Client: The site on this Microbulbifer aminopeptidase mixes greasy side chains and exposed loop backbone with positively charged arginines and lysines. How does a binder cover the nonpolar parts while satisfying the polar groups beside them?

The target is: MSLKKDKQKVLGEIFDDERIAGFLEGDAPEGFNREFFLLERAYRGMKAENFETFVRLFKQQGLDLNSQSPEGQTLLARISEHQQSSDYAEILKNAGAQ

The starting minibinder, 86 residues long, is: SLLNRLRVKVRIDKNLNVSITPEFPKGASKAKRAAVRRLLLEVAEELVSVGQDEETIKQRLNAVADEEFPNAEVTLEVEQEGGEQQ

This is the structural model for those sequences.
């Protein structure tokens, strides 16, 4: 039986581990630490449940959660003051970030 | 500036192209406005490219806006083209 399909406009609603692992690909802009760039991009580009999975995969590839921004801050240090990001900060802390 | 508001309208068209129309607080410098406009667009394009739903897009963009303008009241709207507006 055919169903209604006049609601969804944004593709890829299912966010499985393979999609999350895709955030580990790509180049950083010139002058950026690639590991920090990927970590920050994932932080900004997914909800907290997906970020938790990403952090696990990030560590599994041997990437450094304490990589630093151009300003010398880890992602955890940068977001620790933002109430809207408390779940993300907790995920980073539980994974051993500083 | 007495206008302590950041208003952001985000449109996502049928081809998933993103456009952003921010209205910055009057005290924001030219350089800050340009940088934040670019950042919001880049983040929105990433969220769309990976298929996040509209609620998540709005949530993450609000977080970015709050990080960049912590003293402003942020109003951010996301509109996905595909509905009929009369």
């Amino acid at each position: 039986m055919s169903l209604k399909k006049d609601k969804q406009k944004v593709l890829g609603e299912i966010f499985d581990d393979e999609r999350i692992a895709g955030f580990l690909e790509g180049d950083a802009p010139e002058g950026f630490n690639r590991e920090f760039f990927l970590l920050e991009r994932a932080y900004r580009g997914m909800k907290a449940e997906n970020f938790e999975t990403f952090v696990r995969l990030f560590k599994q590839q041997g990437l450094d959660l304490n990589s630093q921004s151009p300003e010398g801050q880890t992602l955890l240090a940068r977001i620790s003051e933002h109430q809207q990001s408390s779940d993300y900060a907790e995920i980073l802390k539980n994974a051993g970030a500083q | 500036s007495l206008l302590n508001r950041l208003r952001v309208k985000v449109r996502i068209d049928k081809n998933l192209n993103v456009s952003i129309t921010p209205e910055f607080p009057k005290g924001a410098s030219k350089a800050k406005r340009a940088a934040v406009r670019r950042l919001l667009l880049e983040v929105a394009e990433e969220l769309v490219s990976v298929g996040q739903d509209e609620e998540t897009i709005k949530q993450r963009l609000n977080a970015v806006a709050d990080e960049e303008f912590p003293n402003a009241e942020v109003t951010l709207e996301v509109e996905q083209e595909g509905g009929e507006q009369q």

Consultant: It starts by setting two helices against the target's F23, Y43, R44 and their neighbours, and a strand against the target's L11. All structures and outcomes here are model predictions, so experiments might show something different. Each step alters the working design, meaning the best binder so far, and is compared with it.

Client: The binder's E46, in helix 1, rests against the target's F23 and R41. How does E46M affect the thermodynamic favourability of binding?

Consultant: It is predicted to go down, so E46 stays. No reliable bound arrangement emerges, which leaves no contacts to explain the decline.

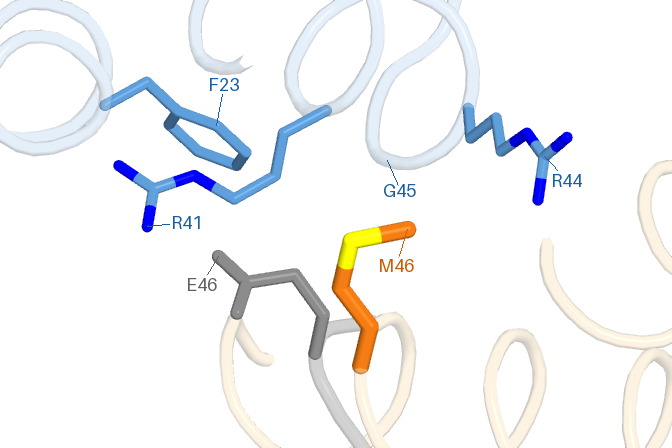
E46M beside target F23, R41, R44 and G45, with the old side chain gray, the new one orange and target residues blue. Each close-up shows one of several predicted models, with close polar atoms joined by dashes; the description keeps to bonds found in a majority of the models.

Client: In helix 2, the binder's E67 hydrogen-bonds to target Y43 and touches H82. Would E67Y count as affinity-maturing?

Consultant: No, it erodes predicted affinity. The variant cannot be placed with confidence; perhaps a bulky phenol cannot reproduce the carboxylate's hydrogen bond.

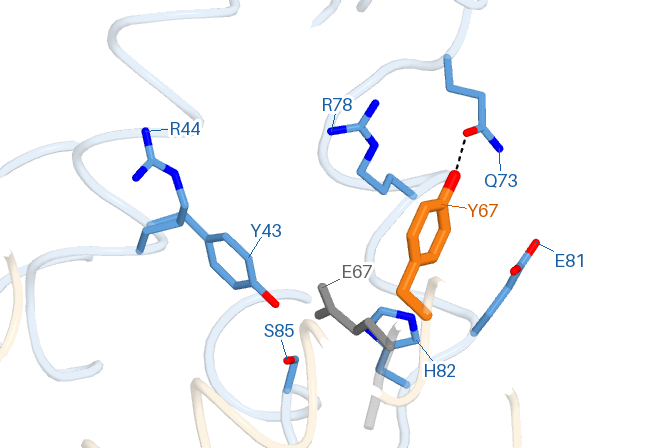
E67Y with target residues including Y43, R44 and H82.

Client: The binder's L16, in strand 2, lies against target L11, while its K30, in helix 1, has no lasting contact. Would L16W+K30E be worth keeping?

Consultant: Yes, modelled binding improves greatly, and both enter the working design. W16 touches target K9 and L11 and hydrogen-bonds to the K9 backbone, while binder V78 gains contact with L11. E30 has no steady partner. The indole's broad face and NH donor may help, but neither substitution can be credited alone.

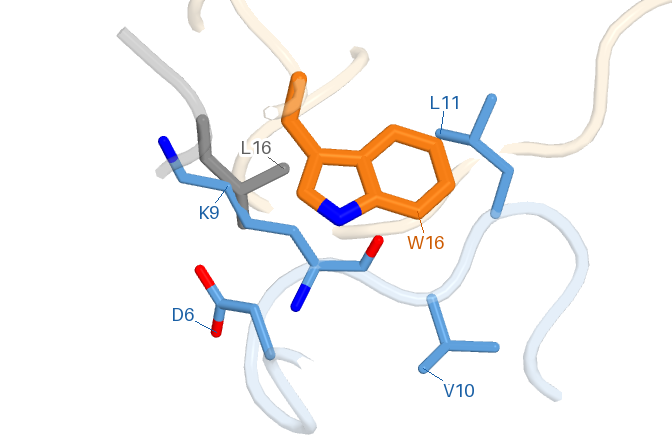
L16W with target D6, K9, V10 and L11.

Client: Tell me whether W16D, replacing that indole against target K9 and L11, leaves binding better or worse.

Consultant: Far worse, by prediction, with no trustworthy pose. A short, charged side chain probably makes a poor partner for leucine and the hydrocarbon stem of lysine.

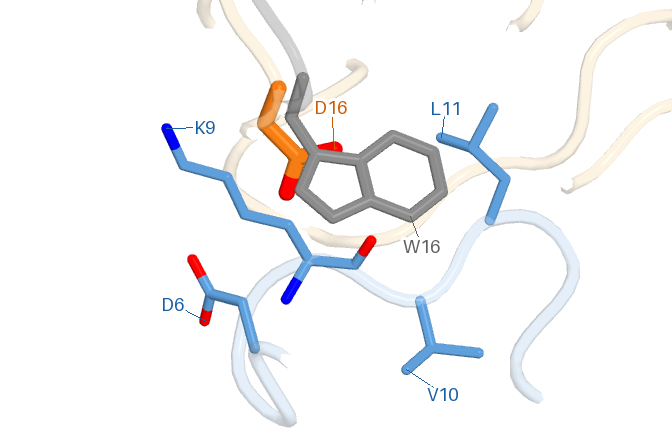
W16D laid onto the earlier design's pose, near target K9, V10 and L11.

Client: Binder E67 now touches target Y43 and H82, still hydrogen-bonding to Y43. What does E67P do to the favourability of binding?

Consultant: Computed favourability falls sharply, and the binder's placement becomes uncertain. Proline removes the carboxylate and probably also distorts helix 2, since it lacks the backbone NH that helices use for hydrogen bonding.

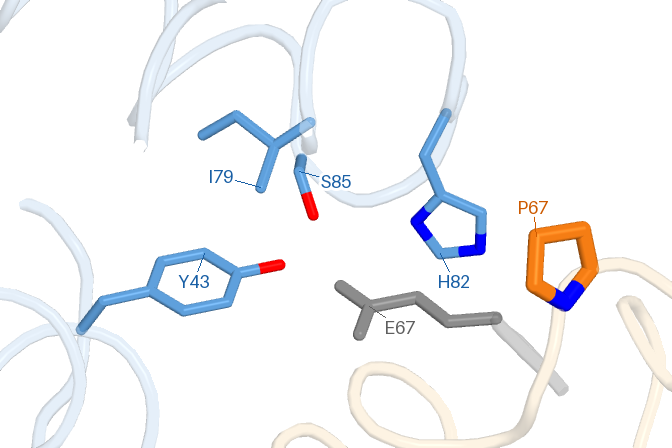
E67P overlaid on the earlier pose, with target Y43, I79, H82 and S85.

Client: The binder's L3 sits in a loop with no persistent target contact. Does L3P mature affinity?

Consultant: Yes, predicted affinity rises, and P3 is carried forward. It has no steady contact either, but binder Q52 gains a backbone-to-backbone hydrogen bond with target G12. Proline restricts a loop's flexibility, though the contacts do not show how that would produce the new bond.

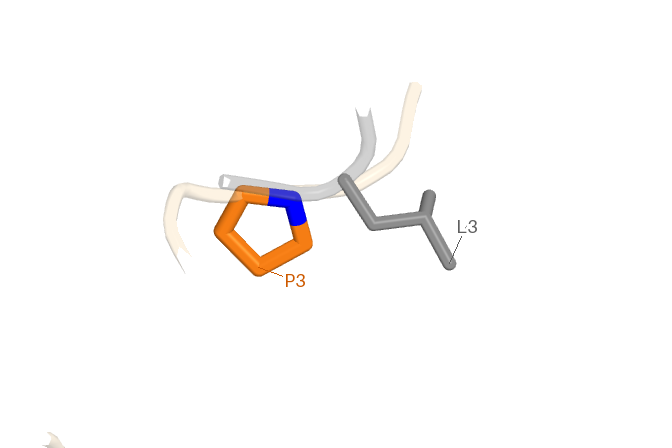
L3P, with the old binder laid onto the new pose and no target residue near enough to draw.

Client: In this working design, binder E46 leans only on target R41. Would E46M be worth adopting here?

Consultant: Yes, binding is expected to improve, and M46 is kept. It contacts target F23, R41, R44 and G45, although binder G51 loses a backbone hydrogen bond to target E13. Flexible, nonpolar methionine plausibly suits the aromatic ring and arginine stems. The same substitution fares worse in the starting design, so its benefit appears to depend on the rest of the binder.

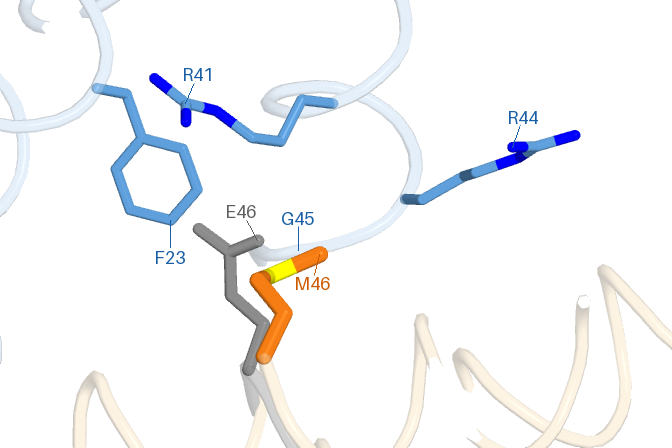
E46M among target F23, R41, R44 and G45.

Client: Binder W16 now spans target K9, V10 and L11. Binder V50, in helix 1, meets target F15 and F23, and its backbone hydrogen-bonds to R19. Is binding better or worse with W16G+V50A?

Consultant: Much worse in the predictions, and no convincing complex forms. Both substitutions remove nonpolar surface, and glycine may also loosen the strand, but their effects cannot be separated.

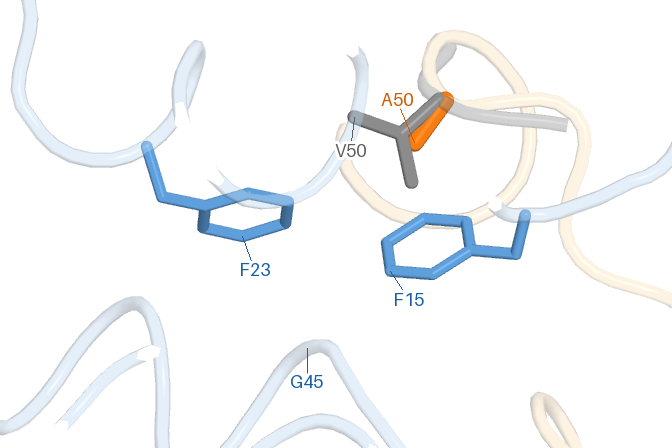
V50A superimposed on the earlier pose, with target F15, F23 and G45.

Client: The binder's L39, in helix 1, lies along target R44. How does favourability respond to L39D?

Consultant: It goes down in the model, so L39 remains. D39 forms a salt bridge with R44, as does binder E67, which loses its hydrogen bond to target Y43. The new charge pairs may not repay that loss and the cost of stripping water from a carboxylate.

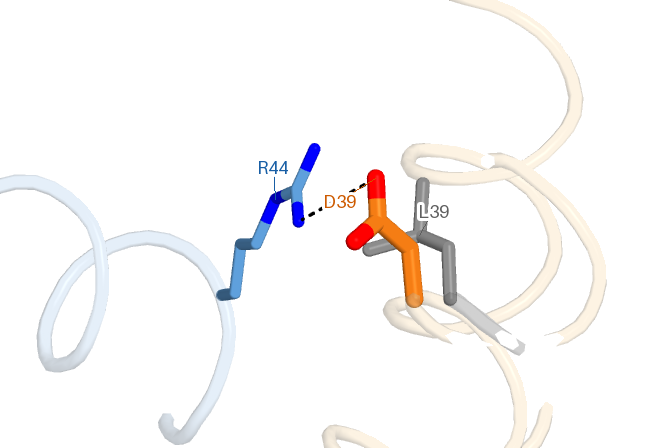
L39D next to target R44.

Client: In helix 2, binder R60 hydrogen-bonds to the target's Y43 backbone and to Y88, and presses against R44 and Y88. Is R60Y an affinity-maturing change?

Consultant: No, expected affinity erodes severely, and there is no dependable pose. A rigid ring probably cannot match arginine's reach and multiple hydrogen-bond donors.

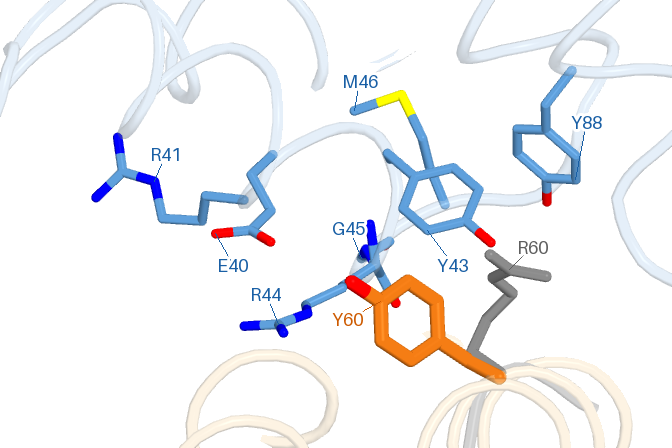
R60Y laid onto the earlier pose, with target residues including Y43, R44 and Y88.

Client: Back at binder L39, against target R44, would L39E be worth keeping?

Consultant: No, predicted binding declines steeply. E39 only grazes R44. Both acids fare worse than leucine, which suggests that a nearby arginine is not enough to make a negative charge useful here.

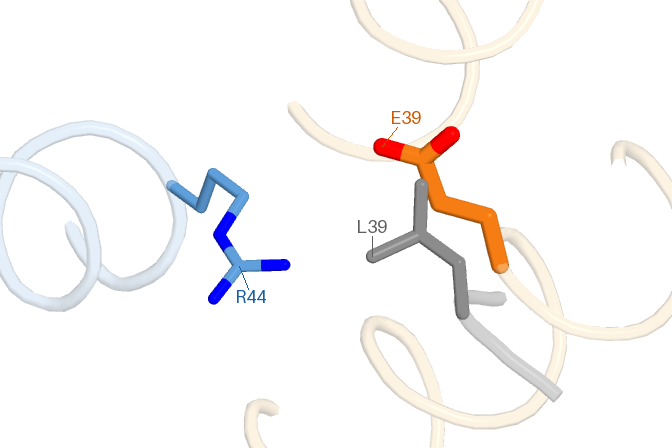
L39E beside target R44.

Client: Binder R60 bridges target Y43 and Y88, while the binder's loop residue Q85 has no stable contact. Does R60Q+Q85I leave binding better or worse?

Consultant: Far worse, as modelled. Q60 hydrogen-bonds to target Y88 and the backbones of Y43 and R44, but arginine's packing is gone and the binder shifts. I85 finds no regular partner. The shorter glutamine may force that shift, though Q85I could share the blame.

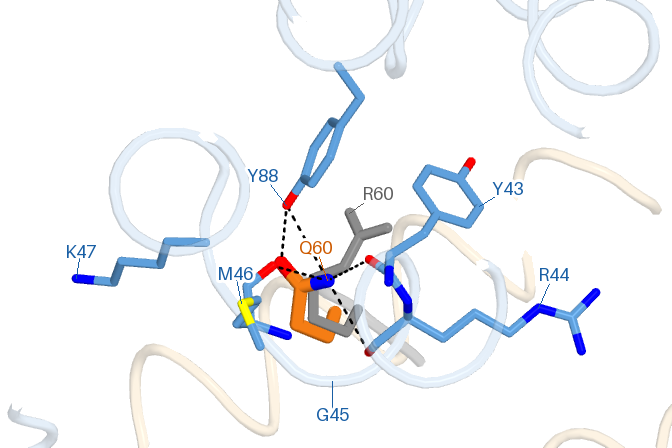
R60Q with target residues including Y43, R44 and Y88.

Client: Binder M46 nestles among target F23, R41, R44 and G45. How is favourability affected by M46P?

Consultant: It is predicted to drop a long way, with no well-defined complex. Proline likely gives up methionine's reach while kinking helix 1.

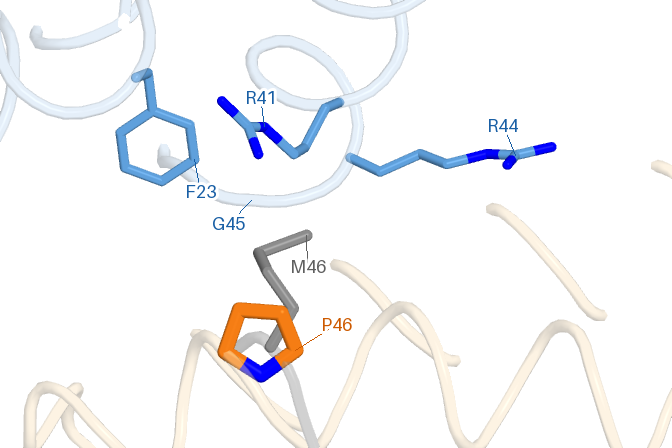
M46P overlaid on the earlier pose, near target F23, R41, R44 and G45.

Client: Binder W16 covers target K9, V10 and L11 and hydrogen-bonds to the K9 backbone. Would the reversion W16L mature affinity?

Consultant: Yes, computed affinity improves, and L16 returns to the working design. It touches target K9 and L11 without the hydrogen bond. Binder V48 now meets L11, and binder G51 regains its backbone bond to target E13, while binder L39 loses contact with target R44. The smaller leucine may let this target loop settle closer. The earlier gain from L16W+K30E therefore need not come from tryptophan.

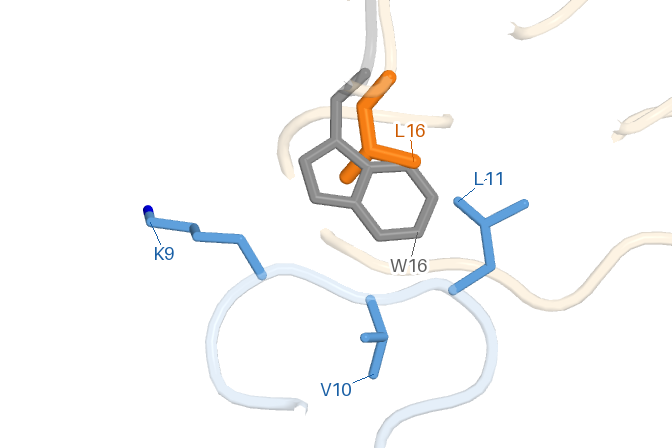
W16L with target K9, V10 and L11.

Client: The binder's loop residue Q52 touches target F15, pairs backbones with G12 and hydrogen-bonds to the G45 backbone. Would Q52I be worth adopting?

Consultant: No, modelled binding declines heavily, and the pose is unresolved. Isoleucine's side chain cannot hydrogen-bond to G45, and its branching may disturb the loop.

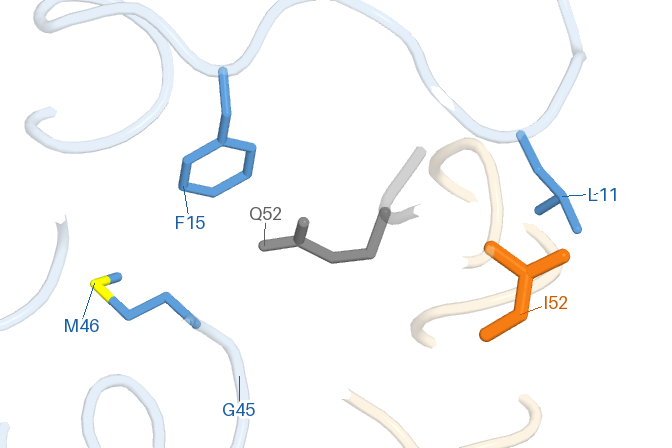
Q52I placed on the earlier pose, with target L11, F15, G45 and M46.

Client: Binder V64, in helix 2, sits against target R44. Tell me whether V64Y makes binding better or worse.

Consultant: Much worse, according to the prediction. No credible pose results, possibly because tyrosine is too large for the space that valine fills.

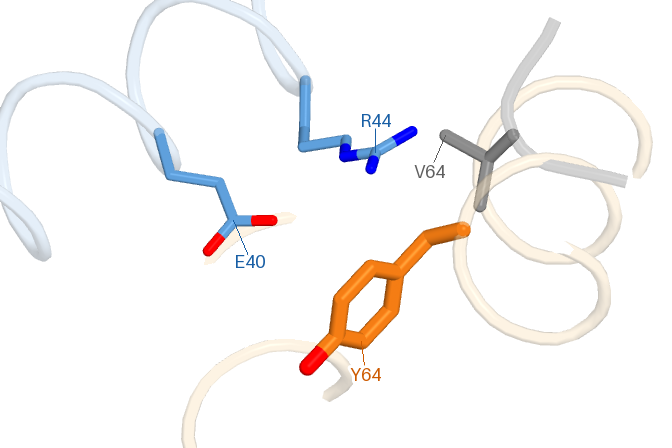
V64Y superimposed on the earlier pose, near target E40 and R44.

Client: Binder R60 now touches the target's M46 as well as its earlier partners. What does R60Y do to favourability in this setting?

Consultant: Predicted favourability again plunges, with no secure placement. The same result in two backgrounds supports the inference that this spot needs arginine's shape and hydrogen bonding.

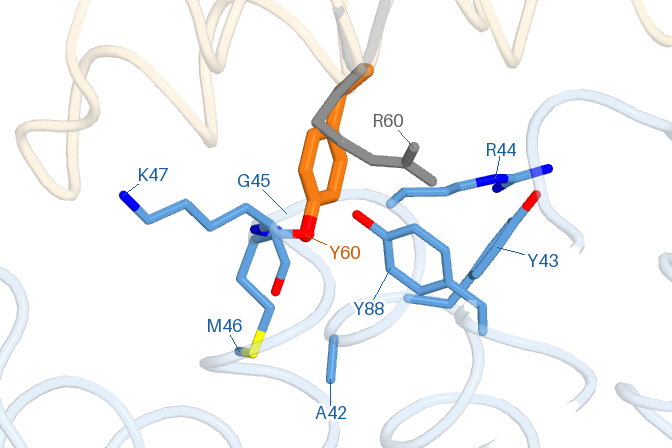
R60Y laid onto the earlier pose, with target residues including Y43, R44, M46 and Y88.

Client: In the loop between the binder's helices, G51 makes backbone hydrogen bonds with target G12 and E13, and binder D53 just brushes G12. Would G51S+D53Y be affinity-maturing?

Consultant: No, it greatly erodes expected affinity, and the bound arrangement is uncertain. Glycine may permit a backbone turn that serine resists, or tyrosine may crowd the target loop; this pair cannot distinguish the two.

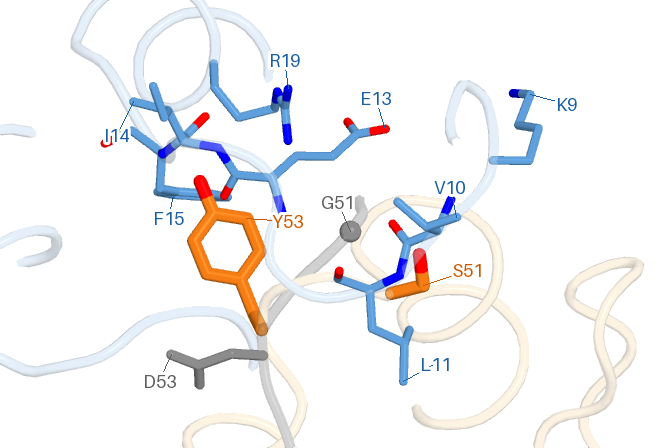
G51S+D53Y overlaid on the earlier pose, with target residues including L11, E13, F15 and R19.

Client: Which design comes out best overall?

Consultant: The one carrying L3P+K30E+E46M, which is predicted to bind far better than the start and has a confidently modelled interface.

Its sequence is: SLPNRLRVKVRIDKNLNVSITPEFPKGASEAKRAAVRRLLLEVAEMLVSVGQDEETIKQRLNAVADEEFPNAEVTLEVEQEGGEQQ

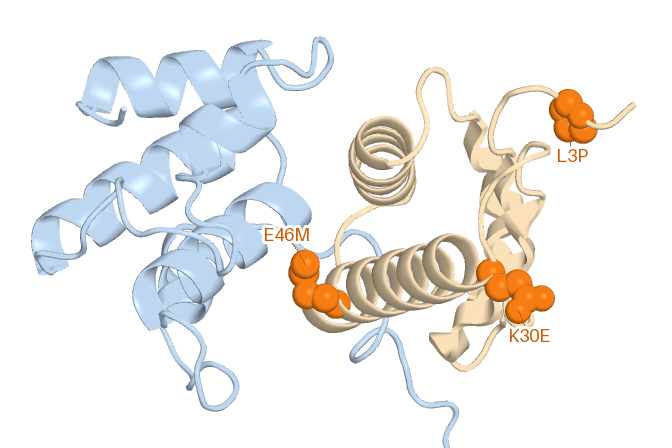
The whole final complex, with the target pale blue, the binder pale orange and side chains that differ from the start as orange spheres.

Client: So what does this target want from a binder?

Consultant: The predictions favour moderately sized nonpolar side chains over two patches. The binder's L16, V48, I57 and V78 gather around target L11. Its V43, M46, L47, V50 and V64 cover the surface formed by target F15, F23, R44 and G45. Several of these are never varied alone, so their roles are inferred from contacts, and methionine's advantage at 46 depends on context.

They also favour well-placed polar groups: arginine at 60 for the target's Y43 backbone and Y88, glutamate at 67 for target Y43, and the binder's G51 and Q52 for the target backbone at G12, E13 and G45. The binder's P3 and E30 lack steady contacts, and only P3 has a predicted benefit shown on its own.

They disfavour acids at binder positions 16 and 39, proline at 46 and 67, tyrosine at 60, 64 and 67, and isoleucine at 52. Despite the site's positive charges, a close fit and satisfied backbone groups appear to serve a binder better than extra salt bridges.